Editing a minibinder against an Rrf2 family regulator

Our target is an Rrf2 family transcriptional regulator from Phycisphaerae, or possibly one domain of it: MISRQVAMAAMCMGLIGREGSGDGMQIPDLVEMTGISRPTLGKVVNALARKKFVRTQRGVGGGVRLAKDAESVSLYDLCVAFDDPVIECHCSFGFGHCAEIGPCPPGCLCVAQHTKQVEYLKSTSVLDVADTMAPRLKQAAKRAEQAQRKR

Our starting design is a three-helix minibinder of 63 residues: PEDESDKFFEMFRLEFFVKQLKKIGNPKSLVKEVLEELKELKEDFKDDDENYEFLEEMIEILQ

Modelled complex:
């Protein structure tokens, strides 16, 4: 499956695309909406900025903007940019990368399953991720805030 | 509230994976990994009946 880093990156970009204005979103709003801890979110946003998926602005009114059209950014694009091992076909028998070991033994399904996984990643945008997850994340953040008050 | 926020993100990440697995044909090794994570995460929601039942439903979908 895709890494937590790629999943968090996709969620951030999708939410900025859906909920942000032309000026993007501020970090505290992203923390609230994603439920990702502030230190972790900071690392994810910095990584996205280095890869030129977002731009950050300091100071009052600063925030995180998309540097790429969210409709055009797929999960596969993020996996490539972050060197996620999910895009590599790995041998079920532990022999390493499929391209390095040559043809699989008869009855091996690793390539077929991997092909379907890559097709899914290429067809799934960061907006699709946010649309799937955002309603429940908003609900979860509200519950966490209420629990904090009751201490 | 540190880890409580992360556990809700983990719940929705695993829900997303359940949906992804269906679209790629439920590969047995990946299903086993996601099932294991769901069962572990469920215990973090012992005092939350609604989300505990939701995680049980996700486990049933994969079994």
């Amino acid at each position: 499956m895709i890494s937590r880093q790629v999943a968090m990156a996709a969620m951030c970009m999708g939410l900025i695309g859906r909920e942000g204005s032309g000026d993007g979103m501020q970090i505290p709003d992203l923390v609230e909406m994603t439920g990702i801890s502030r230190p972790t979110l900071g690392k994810v946003v910095n990584a996205l900025a280095r890869k030129k998926f977002v731009r950050t602005q300091r100071g009052v009114g600063g925030g995180v903007r998309l540097a790429k059209d969210a409709e055009s950014v797929s999960l596969y694009d993020l996996c490539v940019a972050f060197d996620d091992p999910v895009i590599e076909c790995h041998c079920s028998f532990g022999f390493g990368h499929c391209a390095e070991i040559g043809p699989c033994p008869p009855g091996c399904l690793c390539v077929a399953q991997h092909t379907k996984q890559v097709e899914y990643l290429k067809s799934t945008s960061v907006l699709d991720v946010a649309d799937t997850m955002a309603p429940r994340l908003k609900q979860a953040a509200k519950r966490a805030e209420q629990a904090q008050r009751k201490r | 509230p540190e880890d409580e926020s992360d556990k809700f993100f983990e719940m929705f990440r695993l829900e997303f994976f359940v949906k992804q697995l269906k679209k790629i044909g439920n590969p047995k090794s990946l299903v086993k990994e996601v099932l294991e994570e769901l069962k572990e995460l469920k215990e973090d929601f012992k005092d939350d009946d609604e989300n505990y039942e939701f995680l049980e439903e996700m486990i049933e979908i994969l079994q």

The site is largely helical, with hydrophobic residues such as Ala7, Met8, Leu75, Tyr120 and Val129, the chain's opening Met1 and Ile2, and the positively charged Arg4, Arg136 and Arg143. The binder lays its first helix across this surface. Every structure and binding outcome here is a computer prediction, not a measurement. Each mutant is made from the best design so far, which we call the reference, and compared with it.

We begin with two edits to the binder, lysine 19 to histidine and leucine 21 to glycine. Lys19 grazes the target's Thr132, and Leu21 rests on its Met1. Predicted binding is reduced, and we keep the starting design. The mutant has no reliable modelled placement, but glycine removes a hydrophobic side chain and tends to loosen helices, which may explain the loss.

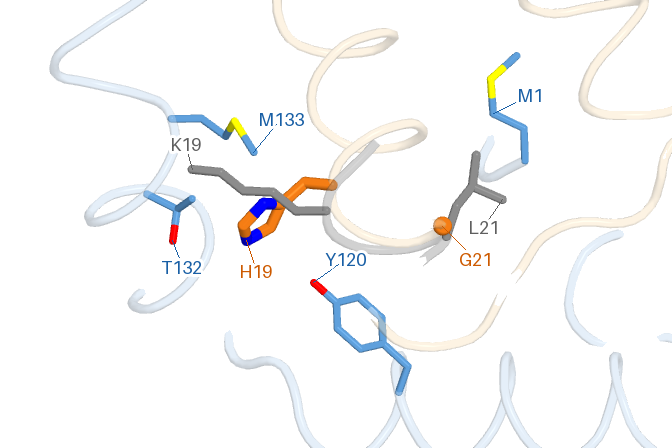
Lysine 19 to histidine and leucine 21 to glycine near target Met1 and Thr132, with old side chains gray, new ones orange and target residues blue. Throughout, dashed lines are the polar contacts of just the one model drawn; the text goes by what most predictions agree on, which may be fewer bonds.

Next come proline 1 to glycine and glutamine 20 to glutamate. Pro1 has no lasting contact, while Gln20 lies against target Met1 and Tyr120. Computed binding goes down. The bound arrangement is uncertain, though a negative charge may be poorly tolerated between such nonpolar neighbours.

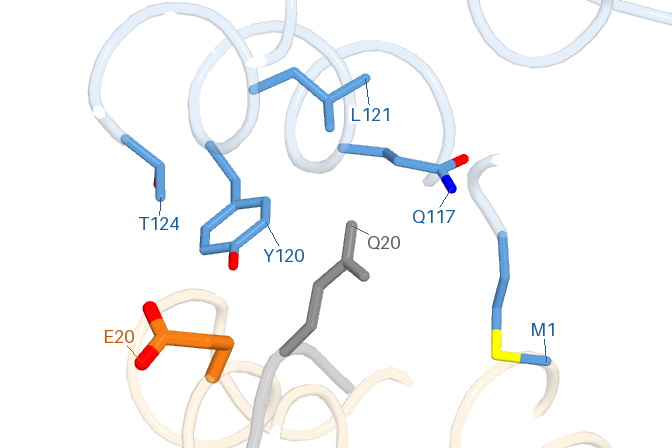
Glutamine 20 to glutamate, beside target Met1, Gln117 and Tyr120.

Now take glutamine 20 to tryptophan with leucine 30 to asparagine. Like Gln20, Leu30 in the second helix touches target Met1. The predicted effect is negative, and no dependable complex emerges. Tryptophan may be too bulky, or asparagine too polar to replace leucine.

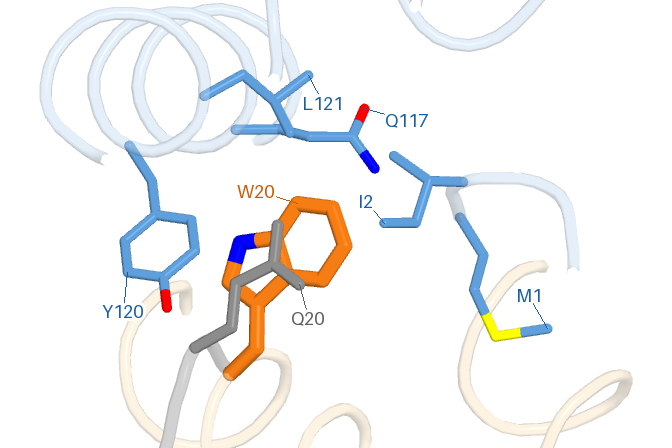
Glutamine 20 to tryptophan, beside target Met1, Ile2 and Tyr120.

Glutamate 4 to leucine changes a residue in the binder's opening loop that has no regular partner on the target. This edit is expected to hurt. The mutant cannot be placed with confidence, and the contacts offer no explanation.

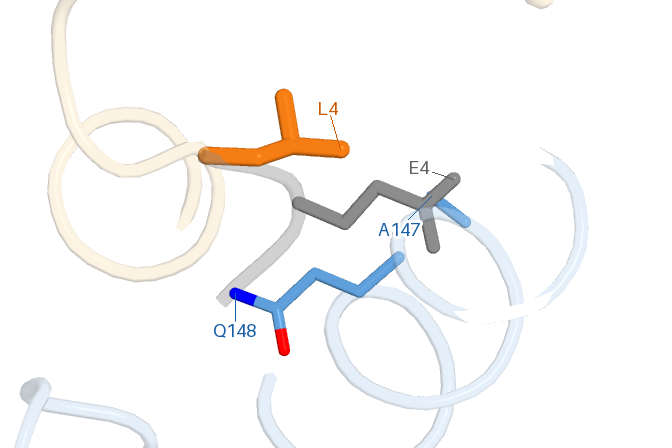
Glutamate 4 to leucine, with target Ala147 and Gln148.

The next mutant combines serine 5 to proline, arginine 13 to tyrosine, phenylalanine 16 to tryptophan and phenylalanine 17 to glutamine. On the target, Ser5 touches Gly35, Arg13 lies against Arg4 and Ala7, Phe16 meets Leu75, Tyr120 and Val129, and Phe17 covers Met1 and Ile2. Predicted binding is improved, and all four edits enter the reference.

Tyr13 now hydrogen bonds to the backbone of target Ile2 and lies along Ser3, Arg4 and Ala7. Trp16 reaches target Ala7, Leu75, Val129 and Met133, Gln17 keeps Met1, and Pro5 has no steady partner. Replacing a positive charge beside Arg4 with a hydrogen-bonding ring is a plausible benefit, although no edit is tested alone.

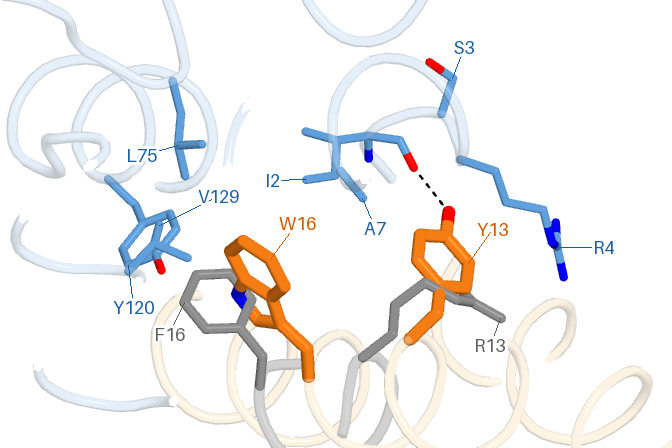
Phenylalanine 16 to tryptophan and arginine 13 to tyrosine, among target Ile2, Arg4, Ala7, Leu75 and Val129.

We return to the residue against target Met1 and Tyr120, changing glutamine 20 to isoleucine. Computed binding goes up, and we carry the edit forward. Ile20 sits on Tyr120, and the backbone of binder Gly25 gains a hydrogen bond to target Gln113, while Tyr13 loses target Ser3. A compact hydrophobic side chain probably suits the aromatic ring, which would also fit the glutamate and tryptophan results.

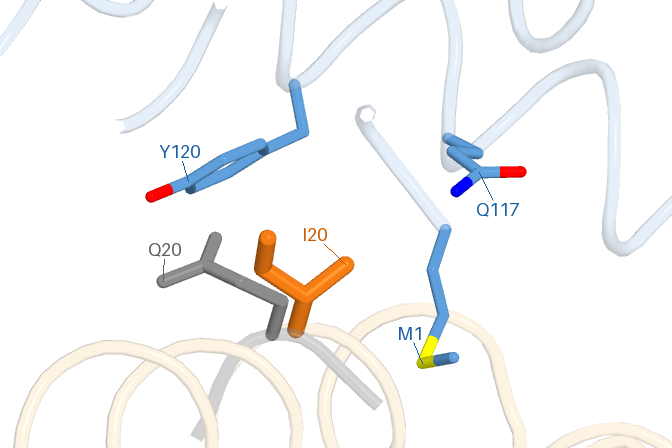
Glutamine 20 to isoleucine, with target Met1, Gln117 and Tyr120.

Consider phenylalanine 9 to leucine with leucine 14 to isoleucine. Phe9 nestles among target Arg4, Ala7, Met8, Met11 and Ile36, whereas Leu14 only brushes Arg4. This mutant is expected to be a much weaker binder, and its position is unresolved. Leucine may underfill the ring's space, or the branched isoleucine may strain the helix.

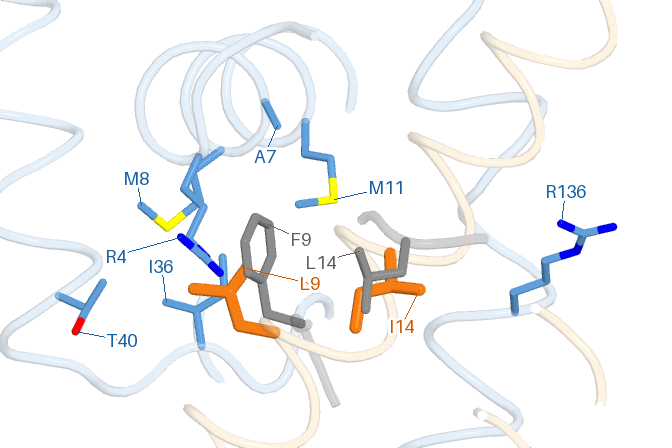
Phenylalanine 9 to leucine and leucine 14 to isoleucine, near target Arg4, Met8, Met11 and Ile36.

Another mutant has aspartate 6 to serine, phenylalanine 9 to methionine and tyrosine 13 to leucine. Phe9 occupies the pocket we just saw, while Asp6 and Tyr13 hydrogen bond to the target backbone at Ser37 and Ile2, respectively. Computed binding drops sharply. Without a trustworthy structure, we can only suspect the loss of two rings and the tyrosine's hydrogen bond.

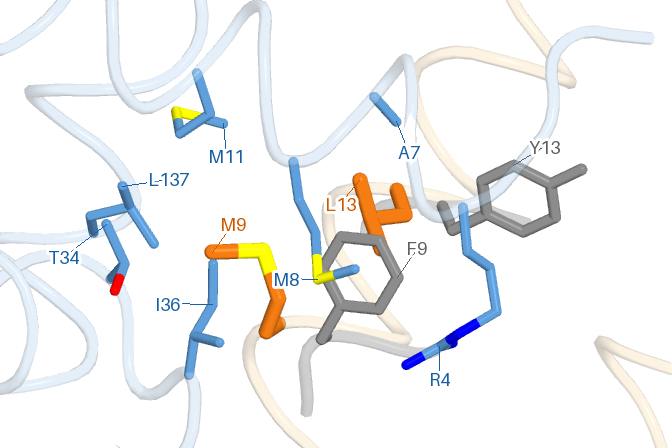
Phenylalanine 9 to methionine and tyrosine 13 to leucine, near target Arg4, Ala7, Met8 and Met11.

Now pair leucine 14 to isoleucine with glutamate 37 to phenylalanine. Leu14 skims target Arg4, and Glu37 forms a salt bridge to it from the second helix. The predicted effect is strongly negative. Phe37 hardly reaches Arg4, Ile14 has no stable contact, and the bond from Gly25 to target Gln113 disappears. The missing salt bridge is a likely cause, but Ile14 has now appeared in two large losses and may share the blame.

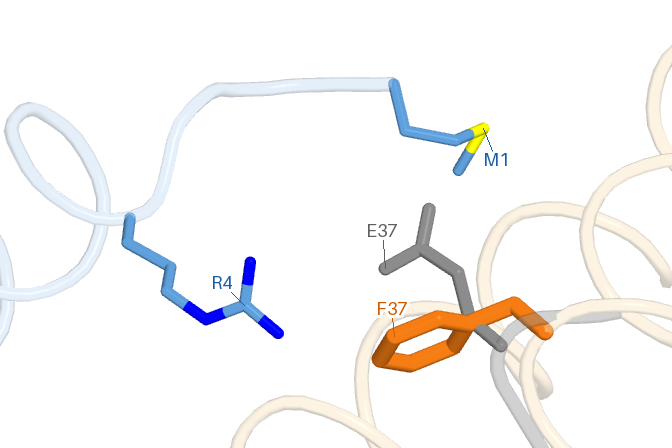
Glutamate 37 to phenylalanine, with target Met1 and Arg4.

Next are phenylalanine 9 to arginine and proline 27 to valine. Phe9 fills its largely hydrophobic pocket, and Pro27, in the loop after the first helix, touches target Gln113. Predicted binding is greatly reduced, with no convincing complex. Arginine would bring a positive charge among nonpolar residues and close to target Arg4, and the loop edit may cost something too.

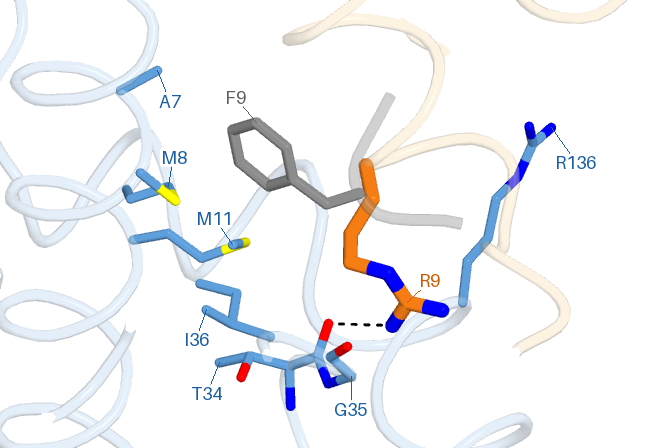
Phenylalanine 9 to arginine, among target Ala7, Met8, Met11 and Ile36.

We then combine phenylalanine 8 to tyrosine, tyrosine 13 to asparagine, tryptophan 16 to phenylalanine and glutamate 37 to glutamine. Phe8 has no steady contact in this reference. Tyr13 bonds to target Ile2, Trp16 bonds to target Tyr120 amid hydrophobic neighbours, and Glu37 pairs with target Arg4. Together the edits are expected to hurt badly. The new geometry is uncertain, but giving up several polar interactions at once could account for it.

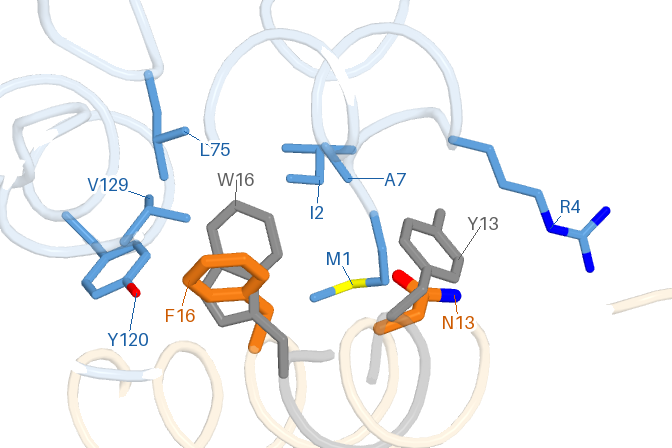
Tryptophan 16 to phenylalanine and tyrosine 13 to asparagine, near target Ile2, Arg4, Leu75 and Tyr120.

What about tryptophan 16 to leucine with lysine 19 to glutamate? Besides bonding to Tyr120, Trp16 touches target Ile2, Ala7, Leu75 and Val129, while Lys19 just reaches Thr132. The predicted effect is positive, so this becomes the reference.

Leu16 keeps only Ile2, but Glu19 settles against Thr132. Binder Gln17 gains a hydrogen bond to the Ile2 backbone, Tyr13 regains target Ser3, and Ile20 meets target Met1, although Gly25 and Val34 lose their contacts with target Gln113 and Met1. Perhaps the smaller leucine lets the helix sit closer to the start of the target chain, or glutamate better suits this positively charged site.

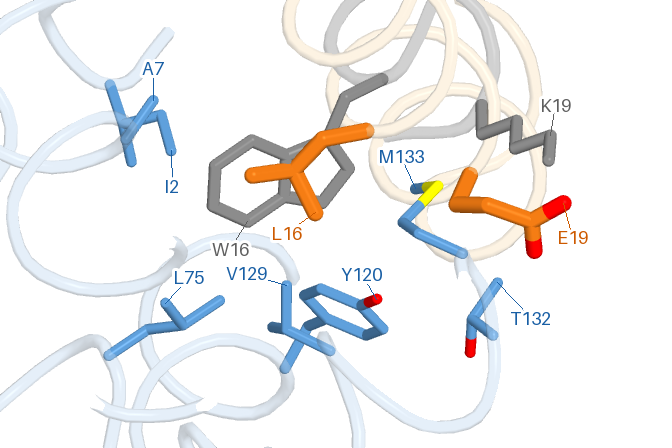
Tryptophan 16 to leucine and lysine 19 to glutamate, with target Ile2, Tyr120, Val129 and Thr132.

From here we try phenylalanine 8 to isoleucine and glutamate 60 to lysine. Phe8 now leans on target Arg143, and Glu60 in the third helix has no consistent partner. Computed binding goes down. Ile8 moves to target Ala140 and nearby binder residues gain contacts, but the Asp3 backbone loses its hydrogen bond to target Thr40. Lys60 stays off the interface, though its charge could be unfavorable near so many arginines.

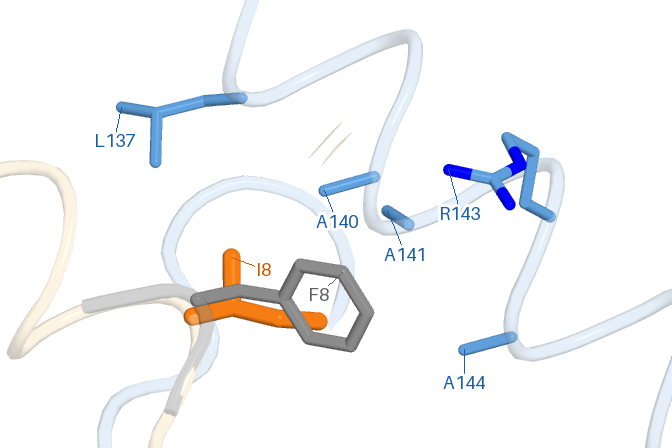
Phenylalanine 8 to isoleucine, with target Leu137, Ala140 and Arg143.

Another combination is glutamate 2 to asparagine, leucine 21 to tyrosine and proline 27 to leucine. On the target, Glu2 grazes Ser37, Leu21 touches Met1 and Pro27 touches Gln113. The mutant is expected to be a weaker binder. Leu27 retains Gln113, but Asn2 and Tyr21 find no steady partners, and Ile20 also loses Met1. Poorer coverage of that methionine may matter, even though Tyr13 now reaches it.

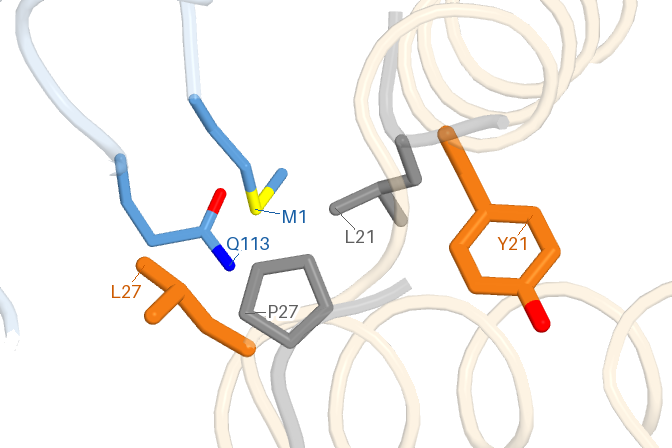
Proline 27 to leucine and leucine 21 to tyrosine, with target Met1 and Gln113.

Now take phenylalanine 8 to isoleucine, glutamate 15 to tyrosine and lysine 23 to alanine. Phe8 rests on target Arg143, Glu15 touches target Met133 and forms a salt bridge with Arg136, and Lys23 lies on target Tyr120. Predicted binding is greatly improved, and all three edits join the reference.

Ile8 fits against target Thr34, Ala140 and Ala141, Tyr15 spreads over Val129, Thr132 and Met133, and Ala23 still touches Tyr120. Binder Phe9 gains a backbone-to-backbone hydrogen bond with Thr34, while binder Met11 and Phe12 pick up target Met133 and Ala10. Leu16 and Gln17 give up contacts with target Ile2, and Asp3 its bond to Thr40. Broader hydrophobic burial seems to outweigh these losses and the salt bridge. Since Ile8 also appeared in a losing mutant, any benefit from it probably depends on the accompanying edits.

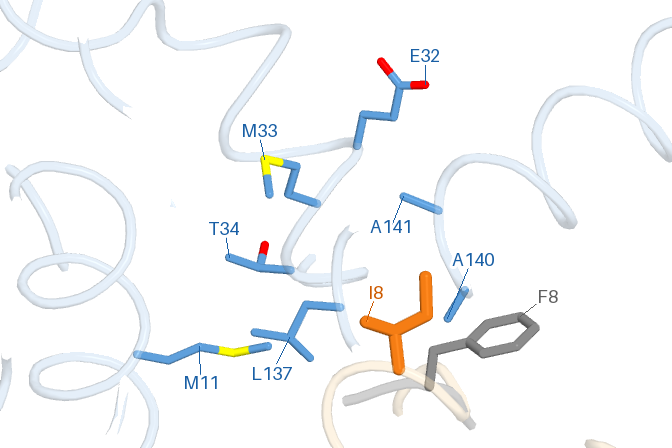
Phenylalanine 8 to isoleucine, among target Thr34, Leu137, Ala140 and Ala141.

We follow with glutamate 19 to arginine and proline 27 to asparagine. Glu19 now lies against target Tyr120, and Pro27 only brushes Gln113. Computed binding falls steeply. Arg19 actually adds a hydrogen bond to Tyr120, and Asn27 remains near Gln113, so the contacts explain little. Added positive charge or a looser loop could be responsible.

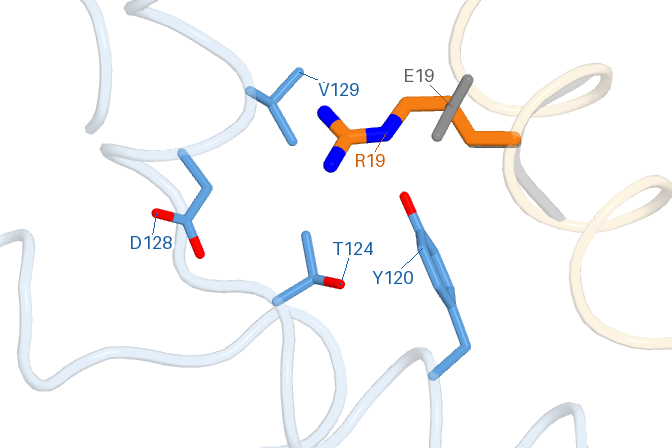
Glutamate 19 to arginine, with target Tyr120, Asp128 and Val129.

Proline 27 to tyrosine changes that same loop residue, with its light touch on target Gln113, by itself. The predicted effect is strongly negative. Tyr27 makes fuller contact with Gln113, yet Tyr13 loses target Ser3 and the Asp47 backbone loses a hydrogen bond to target Arg143. Proline's value may lie in holding the loop's shape, which fits every replacement tried there.

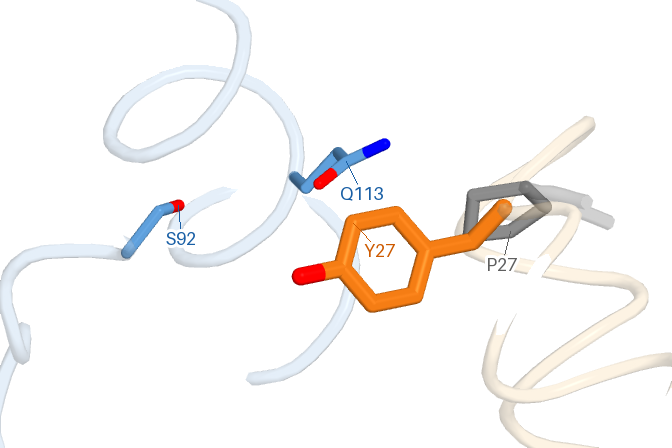
Proline 27 to tyrosine, with target Ser92 and Gln113.

The best design overall is therefore the reference carrying Pro5, Ile8, Tyr13, Tyr15, Leu16, Gln17, Glu19, Ile20 and Ala23. Its interface is confidently modelled, and it is expected to be a much stronger binder than the start.

Here is its sequence: PEDEPDKIFEMFYLYLQVEILKAIGNPKSLVKEVLEELKELKEDFKDDDENYEFLEEMIEILQ

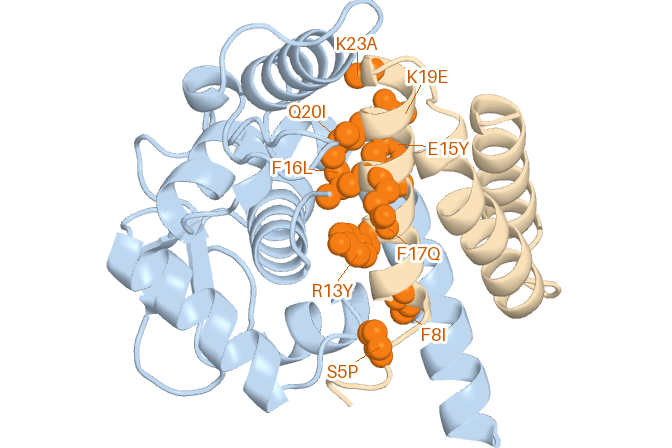
The whole final complex, with the target pale blue, the binder pale orange and side chains that differ from the start as orange spheres.

So what does this target want? The predictions favor a helix with a broad hydrophobic face. Binder Phe9 and Phe12 supply rings around target Ala7 and Met11, Tyr13 adds a ring and a hydrogen bond to the Ile2 backbone, and Tyr15 covers Val129 and Met133. Smaller nonpolar side chains at binder positions 8, 16, 20 and 23 complete the face, with the clearest evidence for isoleucine at 20. Around it, the favored design keeps Leu21 on target Met1, Glu10 and Glu37 as acidic groups near target Arg4, and proline at 27.

The predictions argue against replacing that proline, removing the rings at 9 and 13, putting charge or great bulk at 20, using isoleucine at 14, or adding positive charge. Apart from the proline, those cautions rest on combined edits, so we should treat them as likely preferences.